A phenylalanine near the end of a helix sits amid the site considered here, a largely hydrophobic patch bordered by charged side chains. The target is an output domain-containing protein from Nitrososphaera, and the binder is a 63-residue minibinder that lays two helices across the patch.

Target sequence: MFVSLYSDTPPMESKPHRGQRRQQQAIADAILANIKEIFGWNVYDMMTRKIMENYLNNKIDIRTAIVEHPAVFERAFIGLIGPLGEKFLADVCEKVQSELDLDQSTRYSKAGDLAKYIRTASNSSSAA

Starting binder: MSEEERLRELANEDFERAFRRFRDIARRSGKPEERAEQLRQFESILRQFIEEELERARREERR

Predicted structure:
């Protein structure tokens, strides 16, 4: 049991803050906005419905998947559109990084990177 | 002019824009053979999504 739950204020060293969660939501929104811009509303709607049906069991929406289960969203997206999905996400994250003025030290380079990208980018913005 | 025809026209415009973006992205990385195969897979997947949605719209028109 690793629950470090104290009744007192827990240490701040590794736990995400509310500011980081809000930043993670902002990053997710920017990712979705860029996907919508590139695919257009009609194709975007088709894609997100397929992801929800086939990978998310229609239990959570796409935005929540990116924030709370980014690796699942990433696998679903790449599984849906094929290996180019990896390169597409790298392009989208590059644009999000510029749009939100995020730290250059974290980049999406390959499949598997999305969760780390979101965590690191939100931590860097919170520090600034 | 049916709703299916309009939806097809809008979806095709969206597809062409997305395909151009993916082509540009693919050119920045990977071997040429891998790029061509990835683009074919993307095109096939996306065209199938569009046809499935149009089939749903056609069924709704028939009721």
């Amino acid at each position: 049991m690793f629950v470090s739950l104290y009744s007192d204020t827990p240490p701040m060293e590794s736990k995400p803050h509310r500011g980081q969660r809000r930043q993670q939501q902002a990053i997710a929104d920017a990712i979705l906005a860029n996907i919508k811009e590139i695919f257009g509303w009609n194709v975007y709607d088709m894609m997100t419905r397929k992801i929800m049906e086939n990978y998310l069991n229609n239990k959570i929406d796409i935005r929540t998947a990116i924030v709370e289960h980014p690796a699942v969203f990433e696998r679903a997206f790449i599984g849906l559109i094929g290996p180019l999905g990896e390169k597409f996400l790298a392009d989208v994250c590059e644009k999000v990084q510029s749009e939100l003025d995020l730290d250059q030290s974290t980049r999406y380079s390959k499949a598997g990177d999305l969760a780390k990208y979101i965590r690191t980018a939100s931590n860097s913005s919170s520090a600034a | 002019m049916s709703e299916e025809e309009r939806l097809r026209e809008l979806a095709n415009e969206d597809f062409e824009r997305a395909f151009r973006r993916f082509r540009d992205i693919a050119r920045r990385s990977g071997k040429p053979e891998e790029r061509a195969e990835q683009l074919r897979q993307f095109e096939s997947i996306l065209r199938q999504f569009i046809e499935e949605e149009l089939e749903r719209a056609r069924r709704e028109e028939r009721r």

All structures here are modelled, and every verdict on binding is a prediction drawn from them, not a measurement.

That phenylalanine, the target's Phe39, initially meets the binder's Asp14, Ala18, Phe22 and Phe42. Each mutant is compared with the parent, meaning the best design up to that point.

The interaction made by the Q38H mutant is predicted to keep about the strength of the parent's. In the binder's second helix, histidine lies against the target's Pro83 and Leu84 as glutamine does, so either seems able to cover this spot. The binder's Arg21 loses its salt bridge to the target's Asp91, at no evident net cost. Gln38 stays.

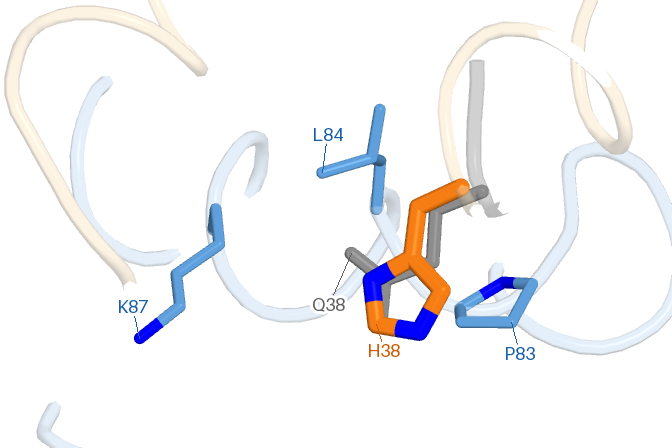
Q38H beside the target's Pro83, Leu84 and Lys87, with the old side chain in gray, the new one in orange and target residues in blue. Each close-up shows one of several predicted models, with close polar atoms joined by dashes; a bond that most other predictions lack is treated as absent in the text.

The A18S mutant is expected to bind about equally well. Serine, in the first helix, keeps alanine's contact with the target's Phe39 and adds hydrogen bonds to the backbone of Ile38 and Phe39. These may only repay the cost of taking a hydroxyl out of water. Ala18 is retained.

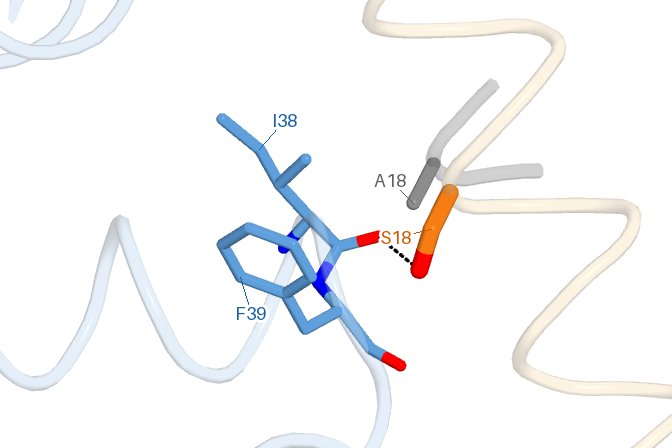
A18S with the target's Ile38 and Phe39.

The A11M mutant should, by prediction, bind more avidly than the parent. Ala11, in the first helix, hardly reaches the target's Val43 and Met46, whereas methionine settles against both and against Asn42. A long, flexible, nonpolar side chain apparently fills space that alanine leaves empty. This mutant becomes the parent.

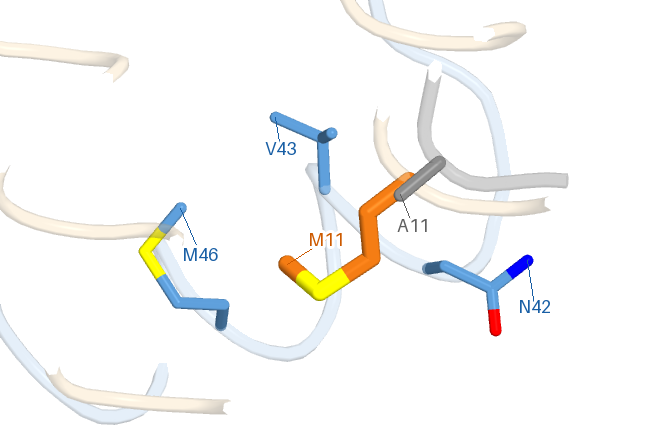
A11M with the target's Asn42, Val43 and Met46.

With E53P, the binder's predicted hold loosens sharply. The binder's Glu53 rests on the target's Met46 and forms a salt bridge with Arg49; with proline, the complex cannot be modelled reliably. Proline removes the charge and probably also disrupts the second helix, and the two effects cannot be separated here. Glu53 stays.

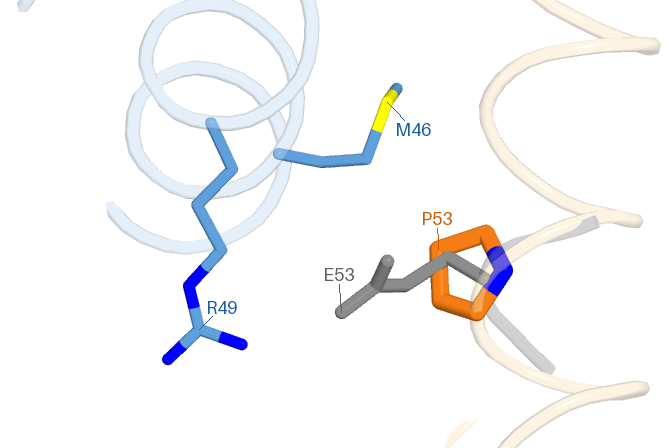
E53P with the target's Met46 and Arg49.

The substitution D14E tightens the modelled grip. Asp14, in the binder's first helix, hydrogen-bonds to both the side chain and backbone of the target's Asn42. Glutamate keeps these bonds and adds one to the backbone of Val43, while its packing shifts from Phe39 to Asn42. The extra methylene plausibly positions the carboxylate better at the start of this target helix, where backbone NH groups tend to need partners. Glu14 joins Met11 in the parent.

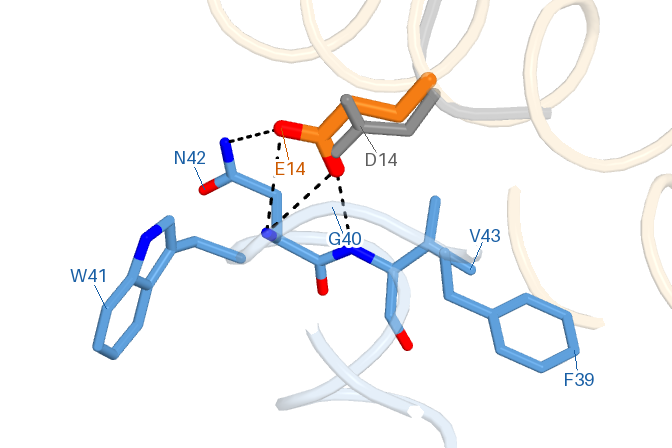
D14E with the target's Phe39, Gly40, Trp41, Asn42 and Val43.

The prediction for M11G is a large loss. Glycine has no side chain to replace methionine's contacts with the target's Asn42, Val43 and Met46, and no dependable binding arrangement emerges. Since the starting design manages with alanine, glycine's tendency to weaken helices may add to the damage. Met11 stays.

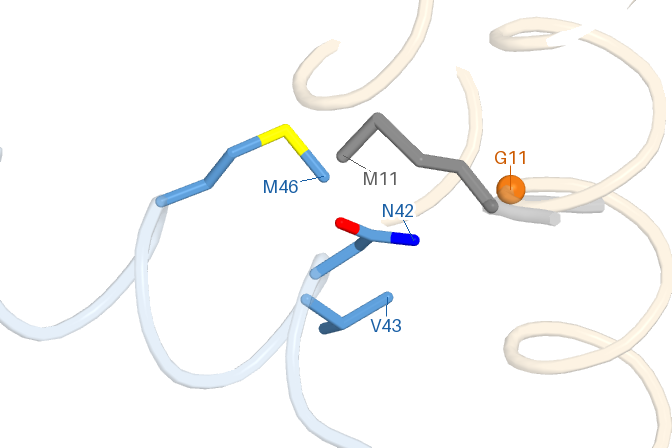
M11G with the target's Asn42, Val43 and Met46.

The M11Q mutant's computed interaction is much weaker than the parent's, and its placement on the target is likewise uncertain. Glutamine has roughly methionine's reach but ends in a polar amide. Length alone therefore seems insufficient beside the target's Val43 and Met46, which appear to need a nonpolar partner. The substitution is dropped.

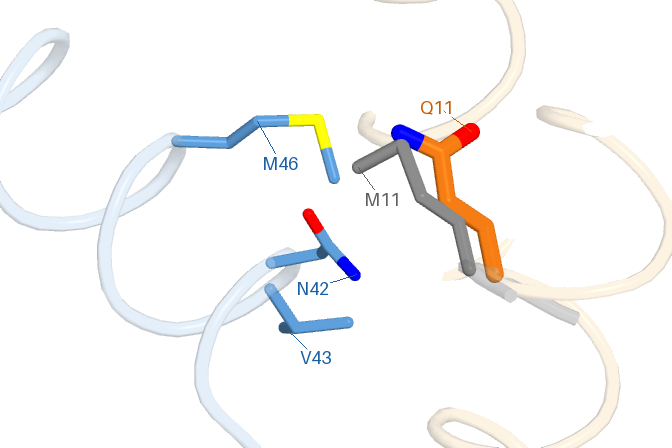
M11Q with the target's Asn42, Val43 and Met46.

The L46K mutant is expected to bind worse. The binder's Leu46, in the second helix, only grazes the target's Val43, Met46, Met47 and Ile81, and lysine finds no lasting partner. Nearby packing shifts, with the binder's Phe42 leaving the target's Ile81 and Met11 leaving Asn42. A charge in such hydrophobic surroundings probably unsettles its neighbours. Leu46 is kept.

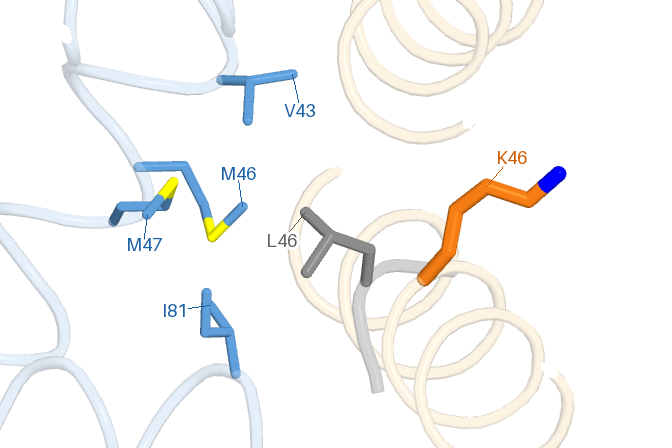
L46K with the target's Val43, Met46, Met47 and Ile81.

The F15Y mutant should bind far less avidly, according to the model. Phe15, in the first helix, just brushes the target's Val43. Tyrosine makes fuller contact, but the binder's Met11 and Glu14 both lose their packing on Val43, and Met11 also leaves Asn42. The enlarged side chain seems to displace more useful neighbours. Phe15 stays.

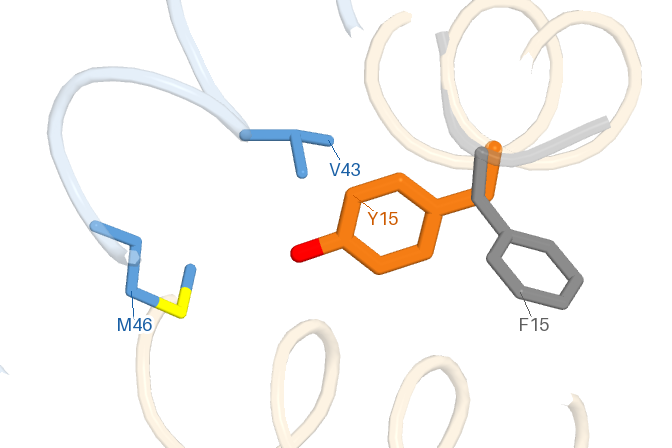
F15Y with the target's Val43 and Met46.

With F49L, the predicted hold tightens. Leucine, in the second helix, touches the same target residues as phenylalanine: Met46, Lys50 and Leu80. Elsewhere the binder's Phe42 gains contact with the target's Leu84, while Gln38 leaves Pro83. The smaller side chain may let the helix seat better, though the contacts give no clear explanation. Leu49 is carried forward.

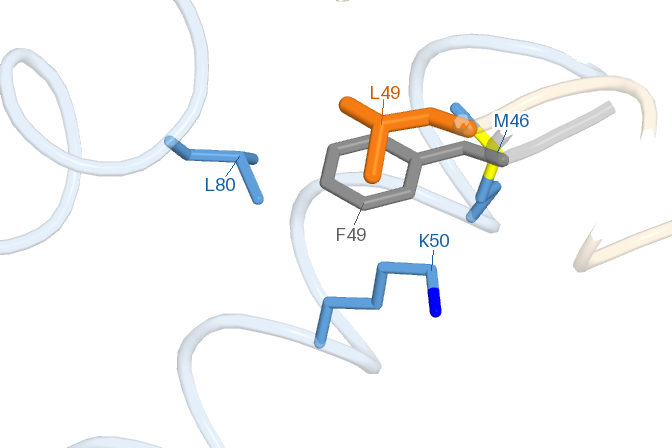
F49L with the target's Met46, Lys50 and Leu80.

The substitution R56K leaves the modelled grip about as it was. Late in the second helix, the binder's Arg56 lies against the target's Arg49, a like charge, and forms a salt bridge with the target's Glu53. Lysine gives up the packing and the bridge but remains near Arg49, suggesting that these peripheral contacts add little. Arg56 is retained.

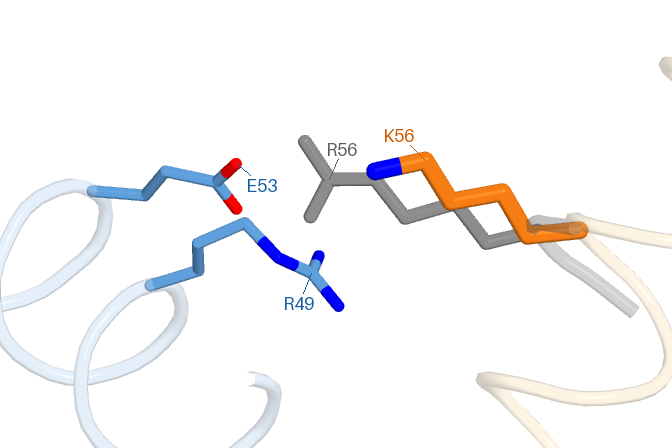
R56K with the target's Arg49 and Glu53.

The prediction for A18L is essentially no change. Leucine meets the target's Ile38 and Phe39, as alanine does in this parent, and contacts elsewhere are both gained and lost. With serine also neutral, the binder's position 18 looks tolerant of modest changes in size and polarity. Ala18 stays.

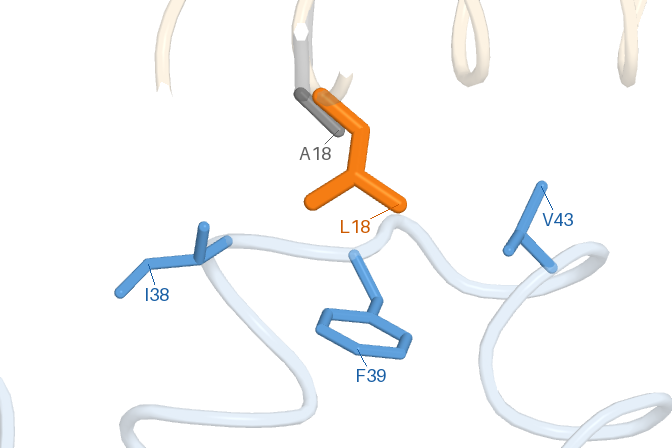
A18L with the target's Ile38, Phe39 and Val43.

The F15W mutant's interaction is predicted to lose much of the parent's strength. Despite its bulk, tryptophan scarcely touches the target's Val43. The binder's Glu14 again loses its packing there, and farther along, Phe22 and Ser29 lose contacts with the target's Ile38 and Lys87. As with tyrosine, a side chain larger than phenylalanine appears to disturb the seating of the first helix. The parent is unchanged.

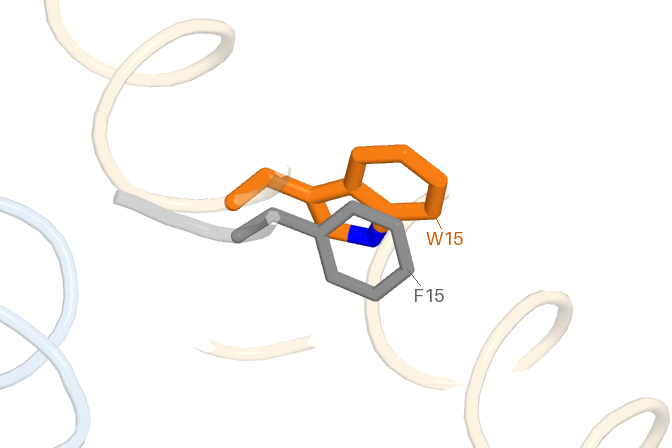
Close-up of F15W, with no target residue near enough to be drawn.

The M11W mutant is expected to bind far worse. Tryptophan keeps methionine's contacts with the target's Asn42 and Met46 but misses Val43, and the binder's Leu7 comes away from Asn42. Hydrophobicity alone is apparently not enough, since a broad, rigid ring cannot follow the surface as methionine does. Met11 remains.

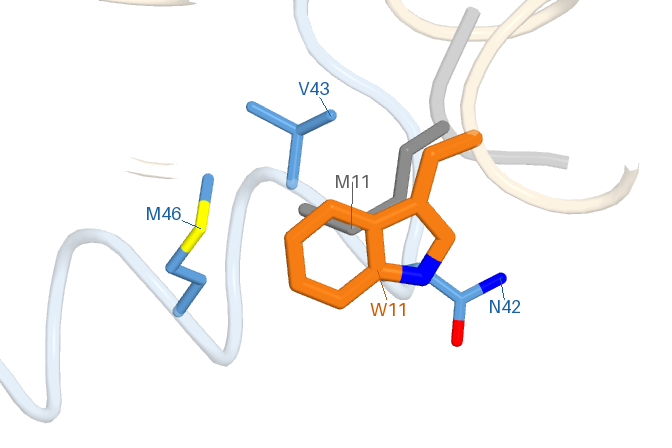
M11W with the target's Asn42, Val43 and Met46.

The E14Q mutant should bind less avidly than the parent, by prediction. Glutamine preserves glutamate's packing on the target's Gly40, Asn42 and Val43, along with the hydrogen bonds to the last two. The difference probably lies in charge, as a carboxylate accepts stronger hydrogen bonds than an amide and suits the positive end of a helix dipole. Glu14 is kept.

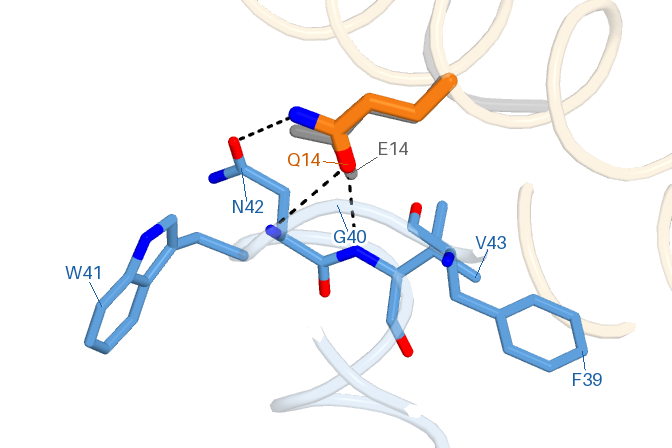
E14Q with the target's Phe39, Gly40, Trp41, Asn42 and Val43.

With R21V, the computed hold tightens. Arg21, in the first helix, lies on the target's Ile38 but close to the positive Lys95, and in this parent it has no salt bridge to Asp91. Valine keeps the Ile38 contact without the like charge, a likely source of the gain. The binder's Ala26 and Gln38 also pick up the target's Leu84 and Pro83, while some other contacts lapse. Val21 is adopted.

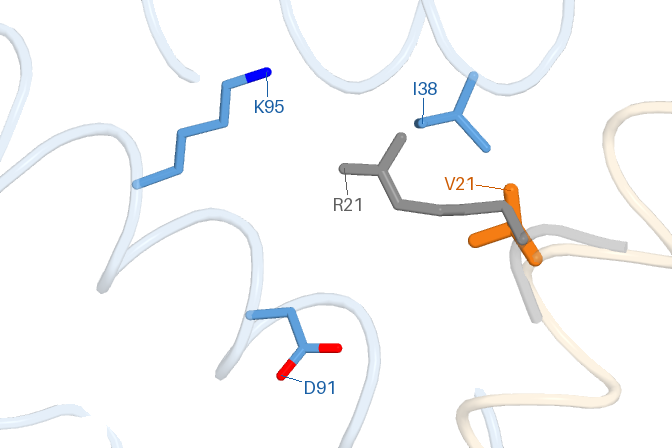
R21V with the target's Ile38, Asp91 and Lys95.

The best design overall is A11M/D14E/R21V/F49L. Its interface is modelled with confidence, and it is predicted to bind far better than the starting binder.

Final binder: MSEEERLRELMNEEFERAFRVFRDIARRSGKPEERAEQLRQFESILRQLIEEELERARREERR

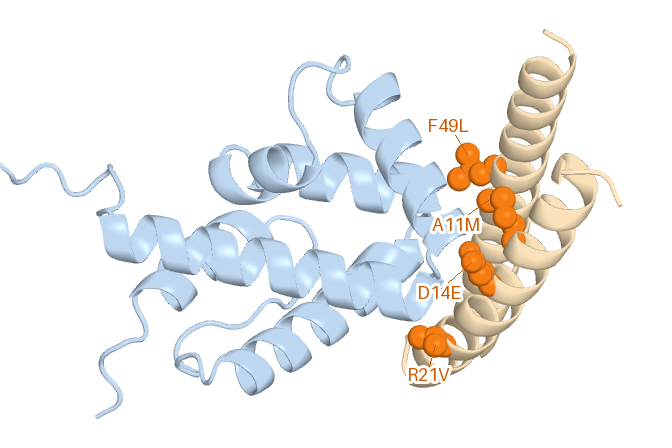
The whole final complex, with the target in pale blue, the binder in pale orange and the side chains that differ from the start as orange spheres.

For this target, the predictions favor close attention to the stretch from Gly40 to Met46. They call for a flexible, nonpolar methionine at binder position 11, against the target's Asn42, Val43 and Met46, and a glutamate at position 14, long enough to bond to the backbone of Asn42 and Val43. They also prefer leucine to phenylalanine at position 49, and valine to arginine at position 21, near the target's Lys95.

The binder's Phe22 and Phe42 cover the hydrophobic centre around the target's Phe39 and Ile81, while its Arg28, Glu52 and Glu53 pair with the target's Asp91, Lys50 and Arg49. Of these, only Glu53 is varied, so their individual worth is unknown. Positions 18, 38 and 56 tolerate the substitutions tried. The predictions argue against glycine, glutamine or tryptophan at 11, loss of the charge at 14, rings larger than phenylalanine at 15, lysine at 46 and proline at 53.